# A minibinder for acetylserotonin O-methyltransferase

The target is acetylserotonin O-methyltransferase.

Target sequence: MCLMDSSWVIDGHDIATAFDLSRFKSIVDVGGCSGALARVMAKAYPASTLMVLDLPKVIQMTQKHFCQSDDTIKFQAGDFFEEDLPAADLYILARIIHDWKEEKSLMLLKKIHAACGGVLVVEAMLFENHRGPIMAQLFSLNMLVQTEGKEHPPSHYTHMLTTAGFTDVQVCRTGKTYDAVLALK

Starting binder: GPSPFHYNVRNQFLGIIRRFLRKKRAGLLSKKVRRRVRRGSLWINEDFFSPEETRENMALVNQ

All structures and binding outcomes here are computed predictions, not measurements.

## The polar contacts and the hydrophobic patch

Step 1 makes R19M+K23S+N45W in the starting binder, the first incumbent. All three original residues form hydrogen bonds with the target: R19 to N142, K23 to the V145 backbone, and N45 to Q137 and the R131 backbone. The predicted outcome for target engagement is essentially no change, and the incumbent stays. Those bonds disappear, but the binder shifts, and its M19 rests against target V145 and Q146. New packing, here and elsewhere, may offset the lost bonds.

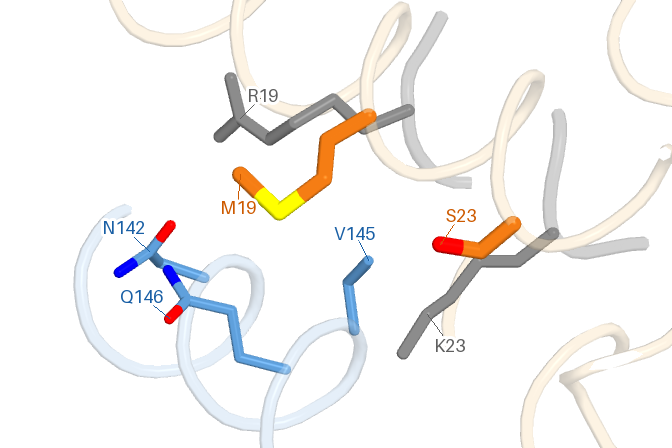
R19M+K23S beside target N142, V145 and Q146, with old side chains in gray, new ones in orange and target residues in blue. In every panel, a dashed line is a polar contact in that particular model; a bond that most other predictions lack is treated as absent in the text.

Step 2, F48D, replaces a ring that lies against target I134. Predicted affinity drops sharply. The variant has no reliable bound arrangement, plausibly because aspartate brings a charge, costly to desolvate, to a hydrocarbon surface.

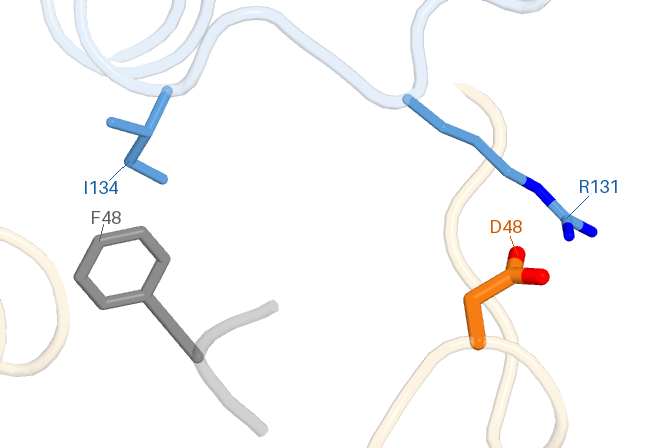
F48D, laid onto the incumbent's pose, near target R131 and I134.

## The surface around target L144, E148 and K150

Step 3 is V33E+W43E. Binder V33 contacts target L144 and E148, while W43 covers target L141. Relative to the incumbent, the variant is modelled as a much poorer binder, with no dependable pose. Acids probably suit these leucines badly, and E33 may repel target E148, but the two changes cannot be separated.

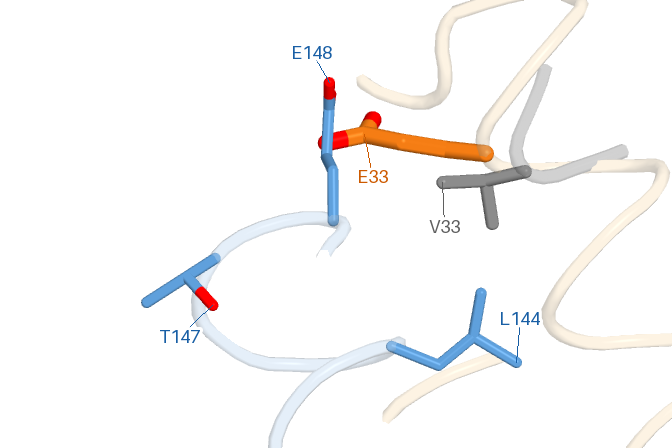
V33E, laid onto the incumbent's pose, near target L144, T147 and E148.

Step 4 combines R19M+R36E+W43D. Binder R19 bonds to target N142, and W43 meets target L141. Binder R36 lies against target L144 and the like-charged K150, and donates a hydrogen bond to the E148 backbone. Together the changes hurt predicted binding severely. No trustworthy complex emerges; lost hydrogen bonds and lost aromatic packing could both contribute.

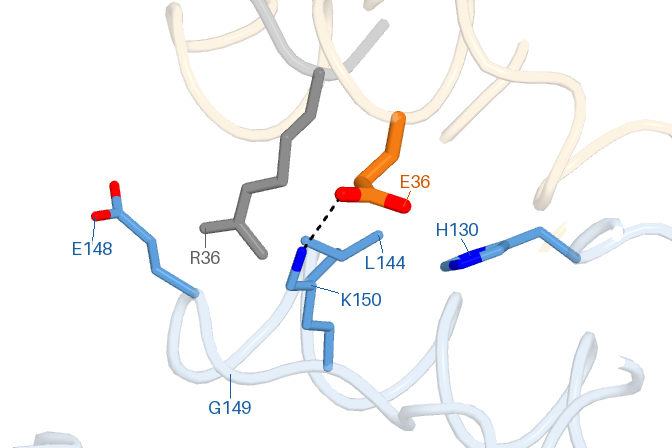
R36E with target L144, E148 and K150.

Step 5, V9A+R36Q, trims a valine touching target I134 and replaces the arginine beside target L144, E148 and K150. The computed outcome for engagement is a large loss, and the binder's placement is uncertain. Any relief of charge repulsion is apparently outweighed by the contacts given up at one or both positions.

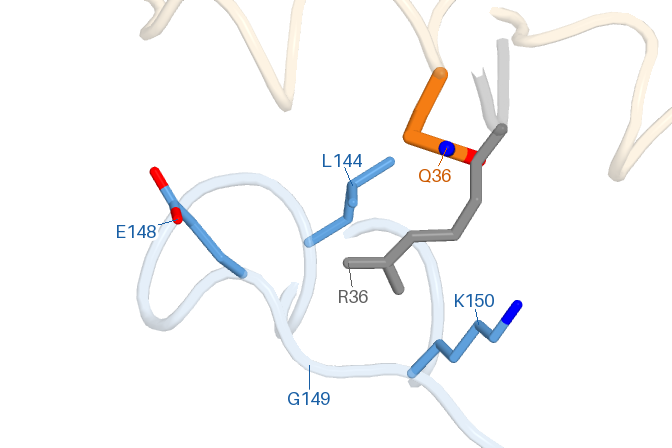
R36Q with target L144, E148 and K150.

Step 6 makes R36F alone, exchanging the arginine that bonds to the target's E148 backbone. Predicted affinity falls steeply, leaving no clear pose. Phenylalanine could cover a leucine, but its ring cannot donate that hydrogen bond, which suggests that this incumbent depends on a polar contact here.

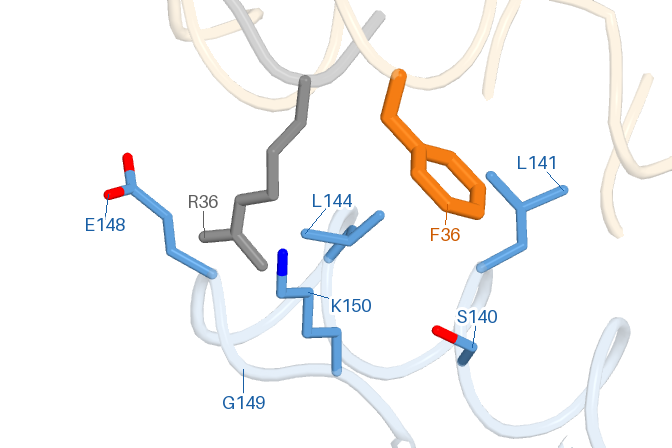
R36F with target L141, L144, E148 and K150.

Step 7 is R19Y+V33Y+F48M, at residues that respectively meet target N142, the L144 and E148 pair, and I134. The variant is expected to bind far more poorly than the incumbent. Its contacts cannot be assigned, so crowding by the tyrosines and loss of the F48 ring remain only possible causes.

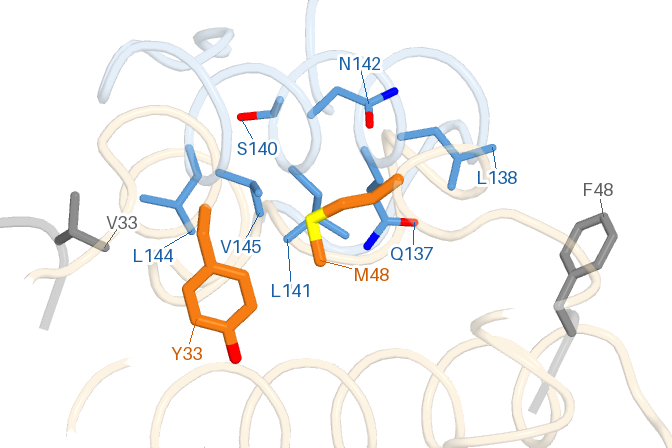
V33Y+F48M, laid onto the incumbent's pose, with target L138, L141, L144 and V145.

## The second binder helix and target R131 and Q137

Step 8 makes K23M+L42V+W43F. Binder K23 bonds to the target's V145 backbone, and W43 touches target L141. Binder L42 nestles among target L126, S140 and L141, its backbone bonded to Q137. The changes greatly hurt modelled binding, and no convincing pose results. The two smaller side chains may leave gaps, while methionine cannot replace lysine's hydrogen bond.

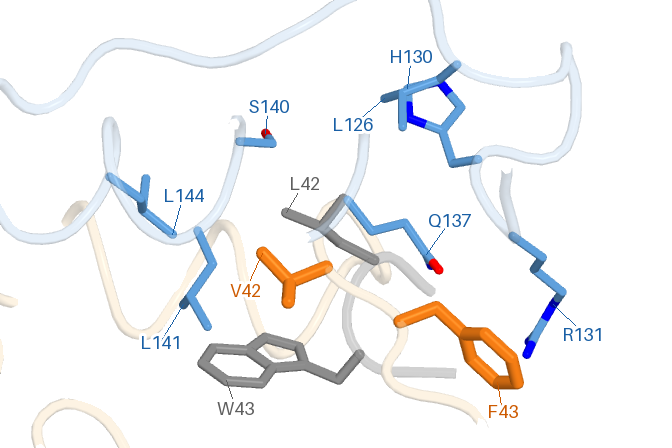
L42V+W43F with target L126, Q137, S140 and L141.

Step 9 is R36K+V37R+I44M. Binder R36 reaches target L144, E148 and K150, V37 grazes target L144, and I44 touches target R131 while bonding through its backbone to Q137. The predicted outcome is a large loss of engagement. With no settled pose the cause is unclear, although extra positive charge near target K150 may be unfavorable.

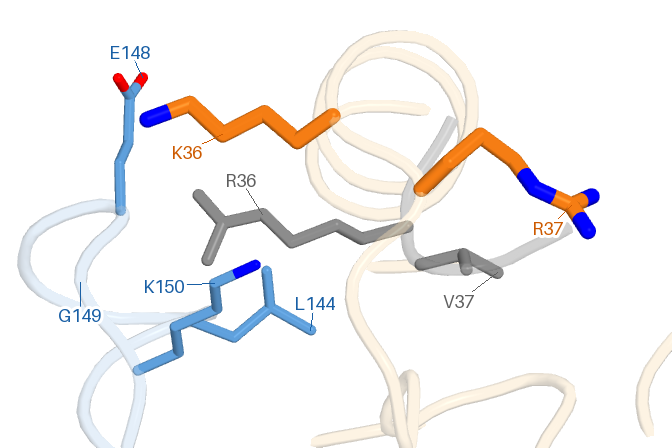
R36K+V37R, laid onto the incumbent's pose, near target L144, E148 and K150.

Step 10, E46W, replaces the glutamate that forms a salt bridge with target R131. Predicted affinity goes far down, and the binder cannot be placed reliably. This single change suggests that the charge pair matters, though the bulk of tryptophan may also interfere.

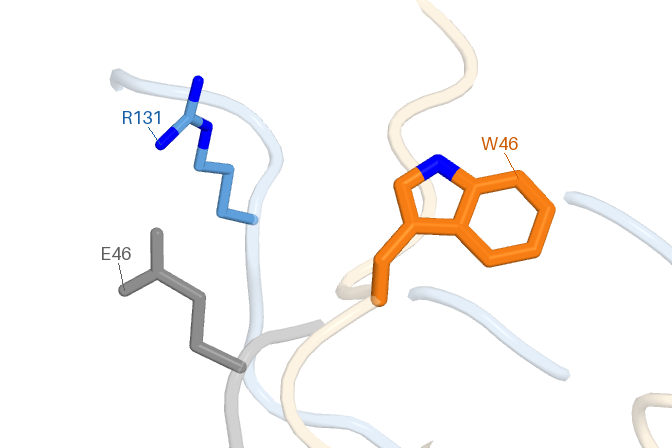
E46W, laid onto the incumbent's pose, beside target R131.

## The two helices along target L138 to K150

Step 11, R36E+W43E, changes the arginine beside target L144, E148 and K150 and the tryptophan on target L141. The result is a much poorer predicted binder than the incumbent, which is still the starting design. No pose is well defined. Every variant with an acid at binder position 43 fares badly, consistent with a need for nonpolar bulk, but none tests that position alone.

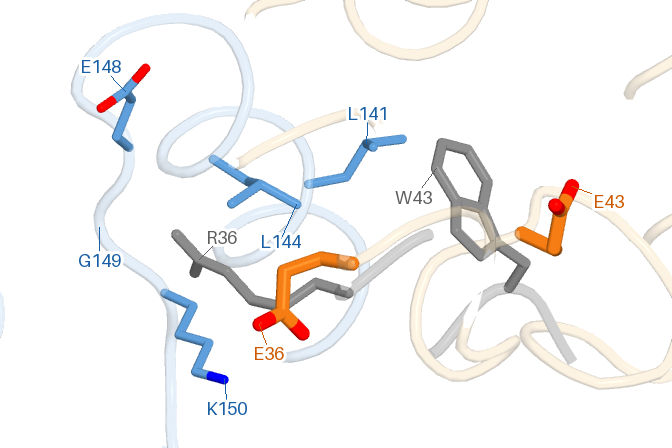
R36E+W43E with target L141, L144, E148 and K150.

Step 12 is R19M+V33F. Binder R19 bonds to target N142, and V33 sits against target L144 and E148. The pair helps predicted binding, and this variant becomes the incumbent. M19 now contacts target V145, while F33 keeps the valine's partners. The pose shifts: binder F5 reaches target I134, V9 reaches target L138, and K23 adds a bond to the target's Q146 backbone. Binder S30 and R36 lose their hydrogen bonds to target E148, and F13 leaves target L138. A better nonpolar fit probably outweighs these losses, though neither change can take the credit alone.

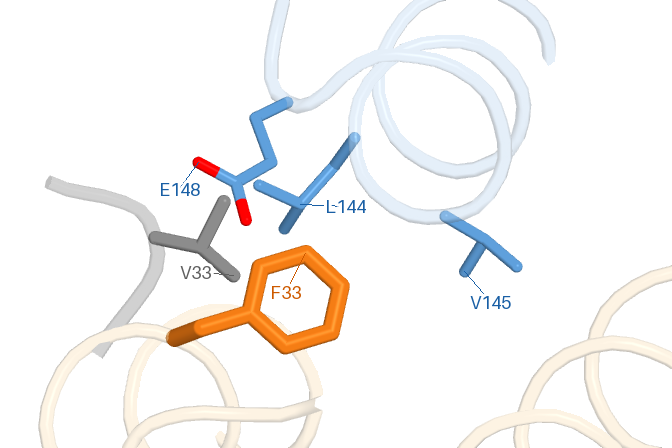
V33F with target L144, V145 and E148.

Step 13 makes V9Y+M19L+K23L. Binder V9 lies against target I134 and L138, M19 touches target V145, and K23 bonds to the target backbone at V145 and Q146. The computed outcome for engagement is a heavy loss, with no credible pose. Tyrosine may be too large for the valine's space, and a leucine side chain cannot supply lysine's hydrogen bonds.

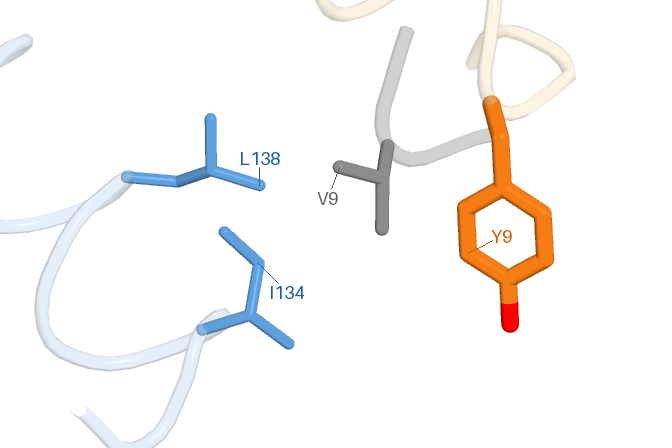
V9Y, laid onto the incumbent's pose, near target I134 and L138.

Step 14 applies R36E alone. In this incumbent, R36 touches target L144 and lies close to the positive K150. Predicted affinity goes up, and the change is carried forward. E36 keeps the L144 contact and forms a salt bridge with target K150, while the backbone of binder S30 bonds to target E148. Turning repulsion into attraction is the likely benefit.

Steps 4 and 11 contain the same change, but both also put an acid at position 43. Like all the earlier replacements of R36, they also start from a pose in which the arginine bonds to the target's E148 backbone. After step 12 that bond is already gone, so the arginine may be easier to give up.

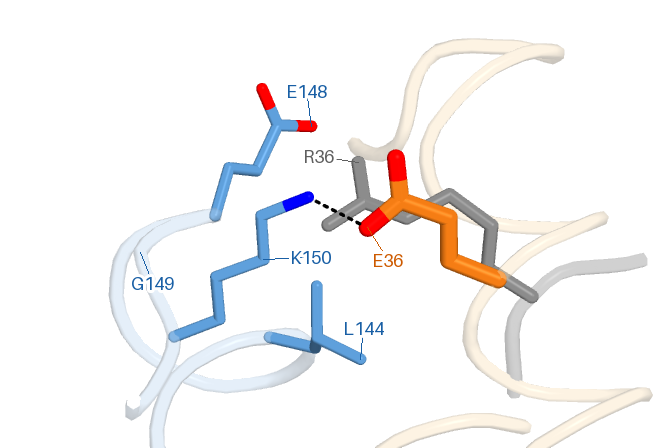
R36E with target L144, E148, G149 and K150.

## The target helix from M135 to L144

Step 15 is N8F+Q12M+R34I. Binder Q12 rests on target L138, whereas N8 and R34 have no persistent target partner. The variant is modelled as a better binder than the incumbent and replaces it. F8 meets target M135, and M12 spans target L138 and F139. Binder F5, F13 and V37 gain packing, while K23 and E36 lose some and S30 loses its backbone bond. Wider coverage of the hydrophobic helix face probably explains the gain. I34 makes no lasting contact, so its role is unresolved.

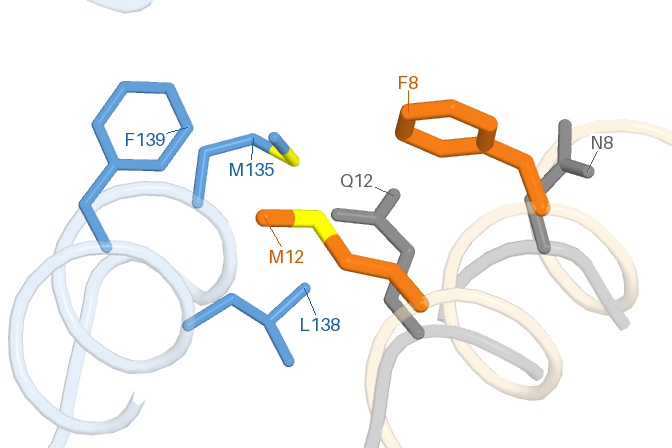
N8F+Q12M with target M135, L138 and F139.

Step 16 makes F13V+F33R+D47Y. Binder F13 covers target L138 and L141, F33 lies on target L144 and E148, and D47 forms a salt bridge with target R131. The changes badly hurt predicted binding, and the incumbent stands. V13 only brushes target L138, Y47 finds no stable partner, and binder F8 and M12 lose their packing. R33 adds hydrogen bonds to the target backbone at L144, E148 and G149, but these seem unable to repay the lost hydrophobic contact and salt bridge.

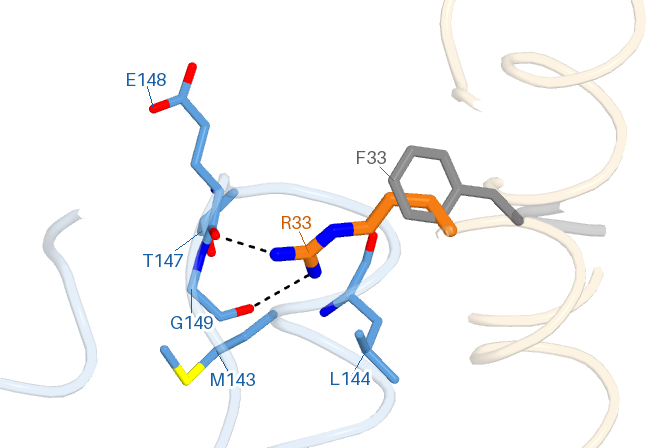
F33R with target L144, E148 and G149.

## The whole interface

The best design is the step 15 variant, which carries N8F+Q12M+R19M+V33F+R34I+R36E. It is predicted to bind far better than the start, and its interface is modelled with confidence.

Final binder: GPSPFHYFVRNMFLGIIRMFLRKKRAGLLSKKFIREVRRGSLWINEDFFSPEETRENMALVNQ

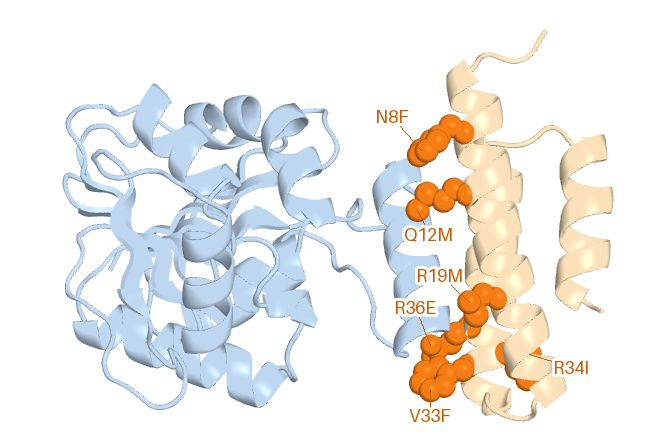
The final complex, with the target in pale blue, the binder in pale orange and side chains that differ from the start as orange spheres.

The predictions favor broad nonpolar coverage of the target helix. Binder F5, F8, V9, I44 and F48 gather around target I134 and M135. Binder M12, F13 and I16 cover the stretch containing target L138, F139 and L141, while binder M19, F20, F33 and V37 continue over target L144 and V145. Aromatic and aliphatic side chains suit these positions.

At the edges, the predictions favor matched polar partners: acids at binder 46 and 47 for target R131, a hydrogen bond donor at 23 for the target's V145 and Q146 backbone, and, with M19 and F33 in place, glutamate at 36 for target K150.

They disfavor aspartate at binder 48, tryptophan at 46 and, in the starting pose, phenylalanine at 36. Acids in place of W43, which in the final design lies on target H130 and R131, also look best avoided, as do a smaller residue at 13 and a marked change of size at 9, although that evidence comes only from combined changes.